# Mutating a minibinder against urease subunit beta

The target is urease subunit beta from *Acetivibrio thermocellus*.

Target sequence: MIPGEYIIKNEFITLNDGRRTLNIKVSNTGDRPVQVGSHYHFFEVNRYLEFDRKSAFGMRLDIPSGTAVRFEPGEEKTVQLVEIGGSREIYGLNDLTCGPLDREDLSNVFKKAKELGFKGVE

Starting binder sequence: MRIEVEVFDGMVAVAFLEGDDEVIVQLNLEGKESAEEVVEVRFDGRSYRFRIVARHEDGRIVVSVERI

A model of the two together, with the target as the first chain:
């Protein structure tokens, strides 16, 4: 062990299987528990979860398929995200991010999320 | 192709999976009795069209995925 040597990276990105990952700190600012499933587009999760939401665009939780992470009221913890692979298309959720994730102009998506009260957009 | 359905807190995610390919359909039932989406899923040059309906039924959420 090398004394005193340690790198603490909250935004560390690692490419493990050809897809980008991101460690992100998430705070549940609401008064109810929130569960986020493995397949959810993390950008669109419950508006009371506060995190660097723009950096999570196009990403999902890096956890086993069919599992979830639970965020208790007032809880703050770090989770790992991974890029959604393949065709990278999301549908549904009131037009927030319908269509390709790799579209050229995301400014309207971010503006709409901020207007709807999703915490952590800017 | 594998289809996985996740339901948490009134949010429904339907994942269409083939190898590393993912297409995600999300429906929000918060404050609604039902939601529906039609999606075209393309894997390896082949297209599939699905109708996904999610609804509240008898105190739970029922999700159907139908190829059309």
């Amino acid at each position: 062990m090398i004394p005193g040597e340690y790198i603490i990276k909250n935004e560390f990105i690692t490419l493990n299987d050809g897809r980008r990952t991101l460690n992100i700190k998430v705070s549940n600012t609401g008064d109810r528990p929130v569960q986020v499933g493995s397949h959810y587009h993390f950008f669109e999760v419950n508006r009371y979860l506060e995190f660097d939401r723009k950096s999570a665009f196009g990403m999902r939780l890096d956890i086993p398929s069919g599992t979830a992470v639970r965020f208790e009221p007032g809880e703050e913890k770090t989770v790992q995200l991974v890029e959604i692979g393949g065709s990278r298309e999301i549908y549904g959720l009131n037009d927030l991010t319908c269509g390709p994730l790799d579209r050229e102009d995301l400014s309207n998506v971010f503006k709409k999320a901020k207007e709807l009260g999703f915490k952590g957009v800017e | 192709m594998r289809i996985e359905v996740e339901v948490f807190d009134g949010m429904v995610a339907v994942a269409f999976l083939e190898g590393d390919d993912e297409v995600i359909v999300q429906l929000n039932l918060e404050g609604k009795e039902s939601a529906e989406e039609v999606v075209e899923v393309r894997f390896d040059g082949r297209s599939y069209r699905f109708r996904i309906v999610a609804r509240h039924e008898d105190g739970r959420i029922v999700v159907s995925v139908e190829r059309i």

Every structure and outcome here is a computed prediction, not a laboratory measurement.

## The binder's first three strands

Step 1 makes Val12Leu in the binder's second strand, and predicted binding is reduced. Neither version can be placed reliably on the target, so contacts cannot explain why. The starting sequence remains the working design, which changes only when a step improves on it.

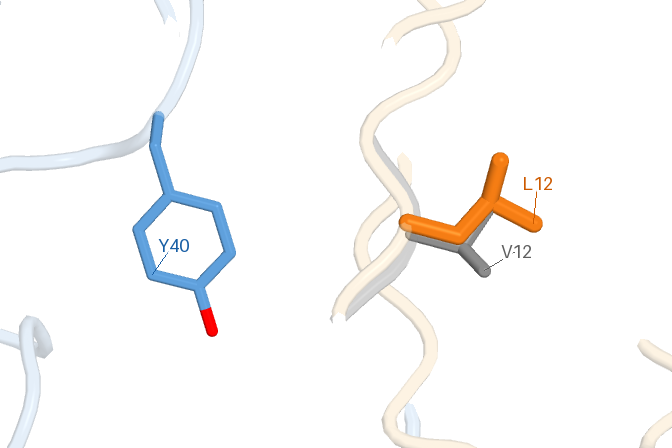
Val12Leu near target Tyr40, with the old side chain gray, the new one orange and target residues blue. Dashes in these pictures mark polar contacts in a single prediction; some don't hold up in repeat predictions, and the text doesn't count them.

With Met11Leu + Ala15Ile in step 2, predicted binding is essentially unchanged. Both second-strand positions stay hydrophobic, the binder's placement stays uncertain, and the pair is dropped.

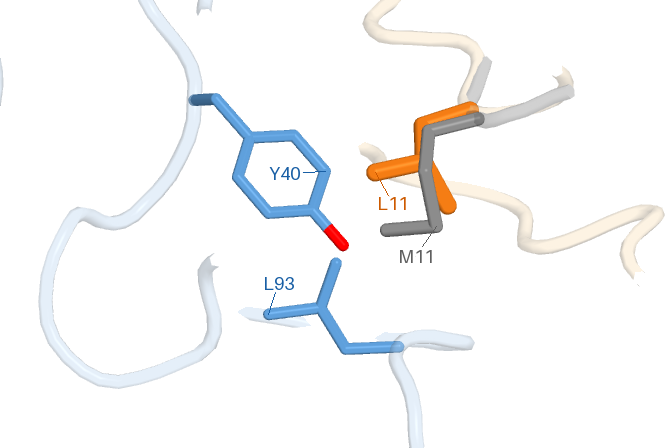
Met11Leu with target Tyr40 and Leu93.

Step 3 tries Met11Ile + Ala13Thr, and predicted affinity falls. Beta-branched residues generally suit strands, but these bring no dependable binding arrangement to interpret.

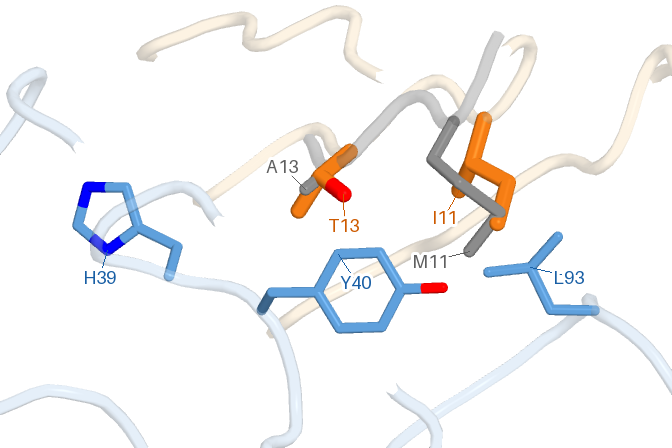
Met11Ile + Ala13Thr with target His39, Tyr40 and Leu93.

Phe8Lys + Ile24Ser, step 4, is expected to give a weaker binder. Losing hydrophobic side chains from the first and third strands may be the cost, although the docking remains unresolved.

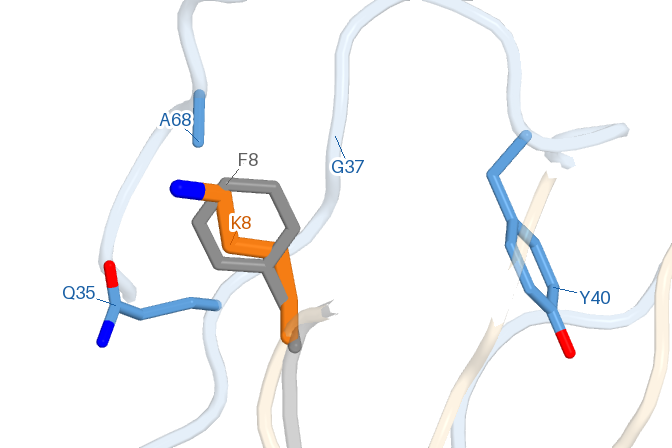
Phe8Lys with target Gln35, Gly37, Tyr40 and Ala68.

In step 5, Met11Glu + Ala15Val is predicted to bind more weakly. The second strand gains a charge and a branched side chain, but without a trustworthy complex the cause is unclear.

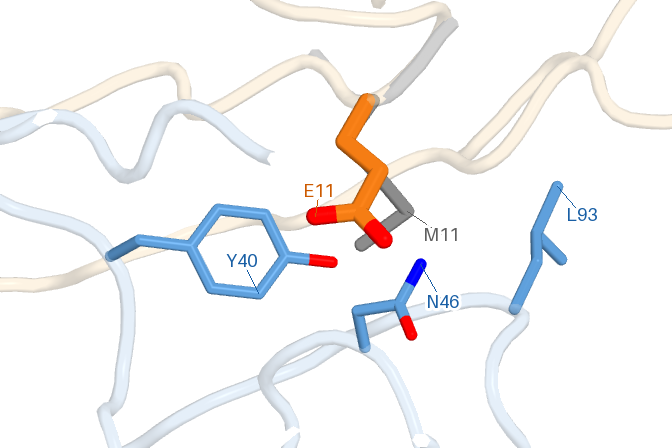
Met11Glu with target Tyr40, Asn46 and Leu93.

Step 6 makes Gln26Ser in the third strand, and the modelled interface improves. The binder now has a credible position on the target. Its Ser26 rests against target Tyr40, hydrogen-bonds to the backbone of target His41, and pairs backbone to backbone with target Tyr91. A short polar side chain probably lets the strand approach closely enough for that pairing. Gln26Ser enters the working design.

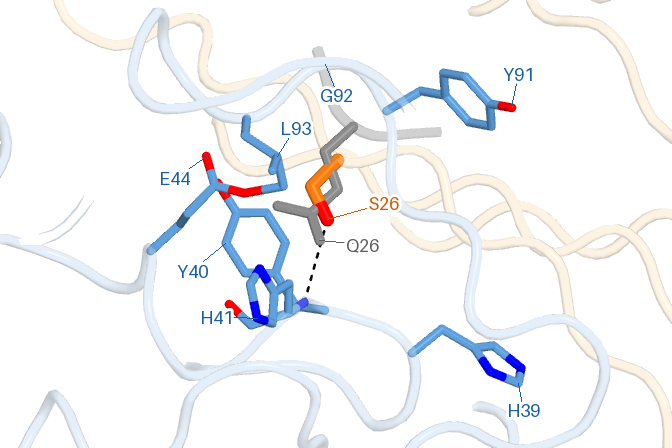
Gln26Ser among target residues including Tyr40, His41 and Tyr91.

Step 7, Phe8Met, leaves predicted binding about the same and is not kept. Either side chain at this first-strand position lies against target Gln35, Gly37 and Ala68, while a few contacts shift elsewhere. The patch seems to accept hydrophobic cover without requiring a ring.

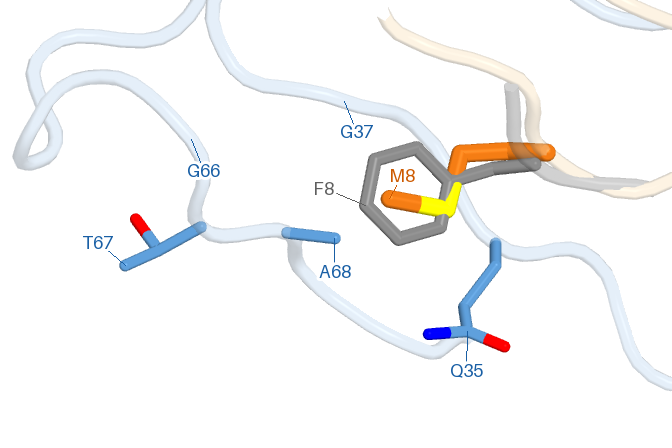
Phe8Met with target residues including Gln35, Gly37 and Ala68.

## Around target Arg60 and Tyr40

Step 8 introduces Glu22Tyr + Val23Lys in the third strand, and predicted affinity falls. Binder Glu22 had formed salt bridges with target Arg19 and Arg60, touched Ile84 and hydrogen-bonded to the Gly85 backbone, while binder Val23 leaned on target Tyr91. The mutant no longer docks convincingly. Removing the acid from two arginines is a plausible cause, though the new lysine may also contribute.

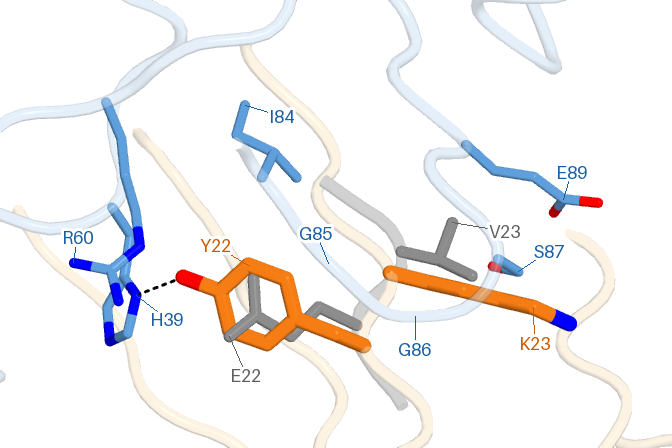
Glu22Tyr + Val23Lys with target residues including Arg60, Ile84 and Gly85.

Met11Leu returns alone in step 9, and predicted binding is effectively unchanged. Leucine meets target Tyr40 as methionine does, suggesting that either hydrophobic side chain can serve beside this ring. The working design keeps Met11.

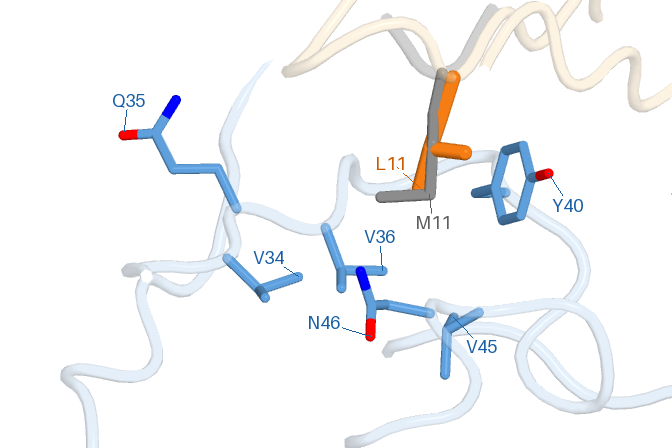
Met11Leu with target residues including Val36, Tyr40 and Val45.

## The rim and outlying positions

Step 10 combines Leu27Lys + Ser64Asp, and predicted affinity rises. In the third strand, binder Leu27 only grazed target Tyr40, Gly92 and Asn94, and lysine still brushes Tyr40 and Asn94. Binder position 64, in the sixth strand, has no lasting target contact in either form.

Elsewhere, binder Arg42 gains a salt bridge to target Glu89, while binder Asn28 and Glu37 lose packing with target Asn94 and Gly92, respectively. The benefit may be indirect and cannot be assigned to either mutation. Both are carried forward.

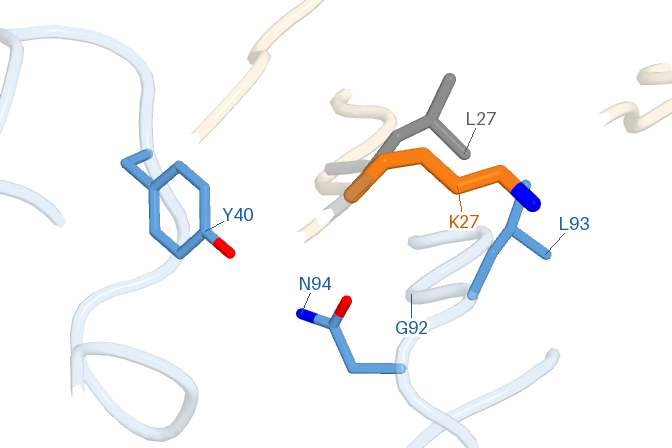
Leu27Lys with target Tyr40, Gly92, Leu93 and Asn94.

With Gly10Asp + His56Arg in step 11, the binder is predicted to bind more tightly. Neither loop position 10 nor fifth-strand position 56 consistently touches the target, before or after, so contacts leave the gain unexplained. Both mutations join the working design.

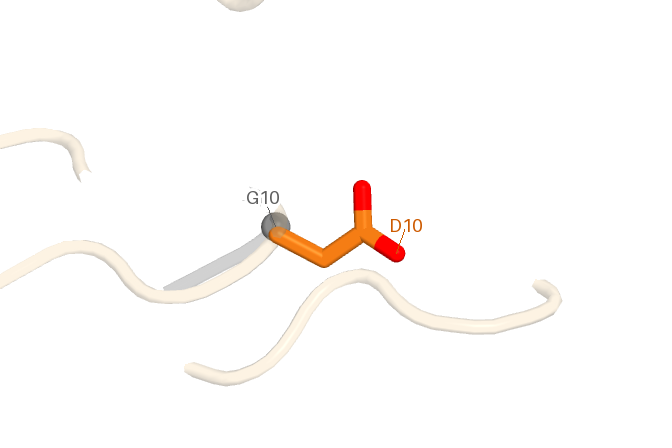
Gly10Asp, with no target residue near enough to be drawn.

## The paired strand and the target's His39 loop

Step 12 puts Ile24His + Ser26His into the third strand, and the modelled interface deteriorates. Backbone pairing with target Glu89, Tyr91 and Leu93 survives. Binder His24 keeps isoleucine's contacts with target His39 and Ile84, adding Ile90 and a hydrogen bond to the His39 backbone. Binder His26 touches target Tyr40, His41, Glu44 and Ile90, but lacks serine's bond to the His41 backbone.

Meanwhile, binder Met11, Ala13 and Val39 lose their respective contacts with target Val36, Tyr40 and Tyr91. The polar rings may crowd a close-fitting region, making new contacts at their neighbours' expense.

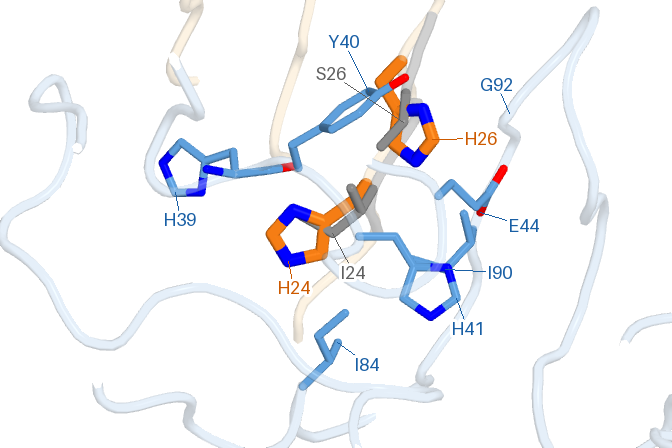
Ile24His + Ser26His with target residues including His39, His41, Ile84 and Ile90.

In step 13, Glu6Asn + Asn28Tyr, predicted affinity falls sharply. From the first strand, binder Glu6 had hydrogen-bonded to the backbones of target Ser38, His39 and Gly66 and to the Ser38 side chain. The backbone of binder Asn28, in the third strand, had bonded to target Asn94. The mutant has no reliable placement. Shorter, neutral asparagine probably cannot replace the carboxylate between these loops, but the bulky tyrosine could also be responsible.

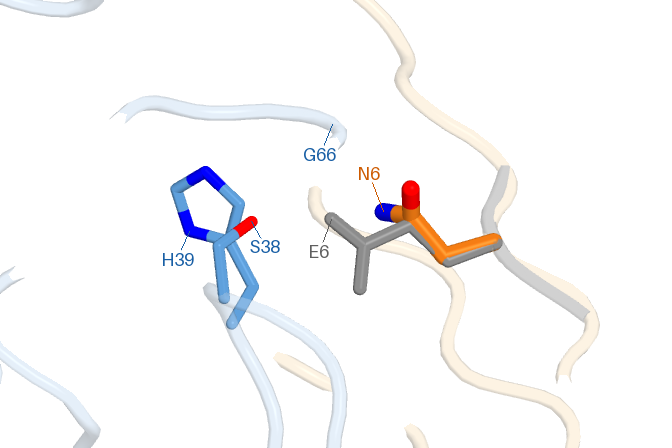
Glu6Asn with target Ser38, His39 and Gly66, the old binder overlaid on the new pose.

## Binder loops and flanking strand positions

Step 14 alters two loops with Asp9Asn + Asp20Thr, and predicted binding is reduced. Binder Asn9 retains the bond to target Gln35's backbone but loses aspartate's packing and side-chain bond with that residue. Binder Thr20 still bonds through its backbone to target Arg19, but no longer pairs with Gly86. These losses seem to outweigh new packing elsewhere, such as binder Leu17 against target His39.

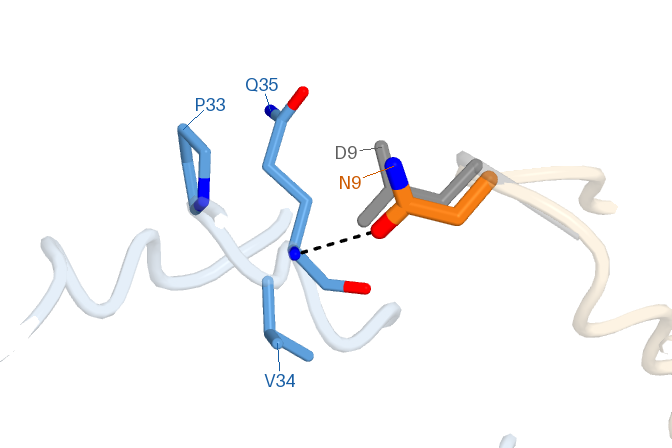
Asp9Asn with target Pro33, Val34 and Gln35.

Glu4Leu + Val39Trp, step 15, is expected to make a weaker binder. In the binder's first strand, Leu4 touches target His39 and Ser65 but cannot form glutamate's hydrogen bonds to them. In the fourth, Trp39 meets target Tyr91 as valine did, gaining no new partner. Binder Asp20 also comes near the like-charged target Asp17. Lost hydrogen bonds, extra bulk and repulsion may all contribute.

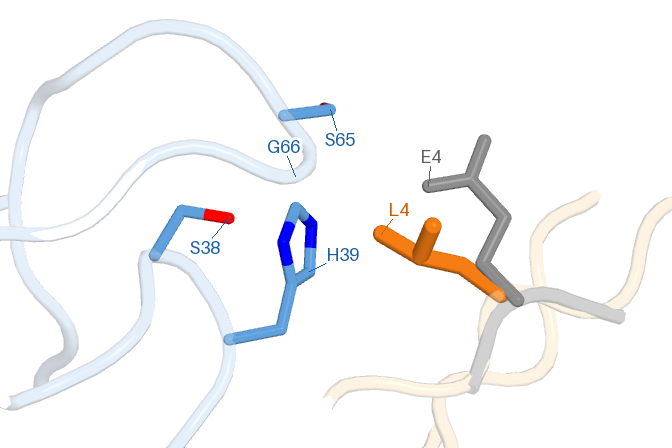
Glu4Leu with target Ser38, His39, Ser65 and Gly66.

Step 16 tries Lys27Leu + Arg46Glu, and the modelled interface deteriorates. In the working design, binder Lys27 now lies against target Leu93, whereas the restored leucine only skims Tyr40, Gly92 and Asn94. Binder position 46, in the fifth strand, makes no persistent target contact either way. The result fits a useful role for Lys27, but the accompanying charge reversal prevents a firm conclusion.

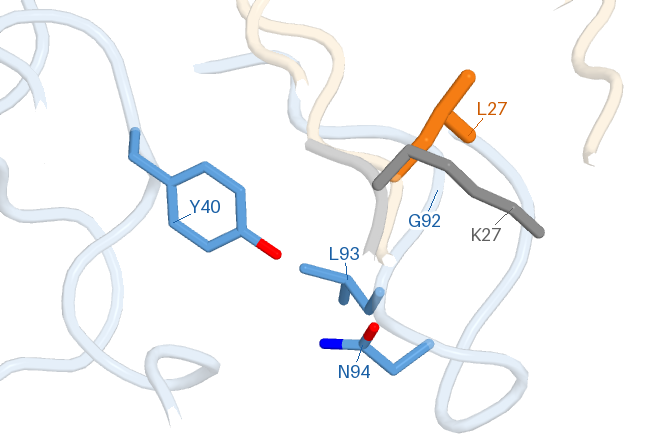
Lys27Leu with target Tyr40, Gly92, Leu93 and Asn94.

## The whole interface

The best design comes from step 11 and carries Gly10Asp + Gln26Ser + Leu27Lys + His56Arg + Ser64Asp. Its predicted binding is greatly improved over the start, with moderate confidence in the modelled interface.

Final binder sequence: MRIEVEVFDDMVAVAFLEGDDEVIVSKNLEGKESAEEVVEVRFDGRSYRFRIVARREDGRIVVDVERI

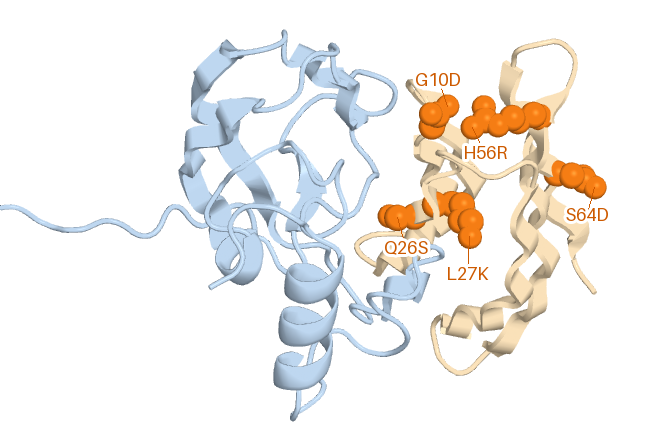
The final complex, with the target pale blue, the binder pale orange and side chains that differ from the start as orange spheres.

The predictions favor a binder whose third strand pairs, through the backbones of positions 24 and 26, with target Glu89, Tyr91 and Leu93. Small, polar serine at binder position 26 has the clearest support, as the only improvement made by a lone mutation. Hydrophobic side chains suit the surrounding surface: binder Ile24 against target His39 and Ile84, and binder Val23 and Val39 against target Tyr91. Binder position 8 accepts phenylalanine or methionine, and position 11 methionine or leucine.

They also favor keeping the binder's acids with their target partners: Glu6 with the Ser38, His39 and Gly66 backbones, Glu4 with His39 and Ser65, Asp9 with Gln35, and Glu22 with Arg19 and Arg60. Binder Arg42 supplies the opposite charge for target Glu89. What the predictions discourage is removing those acids or placing bulky rings at binder positions 24 and 26, although each of these warnings rests on mutations tried in pairs.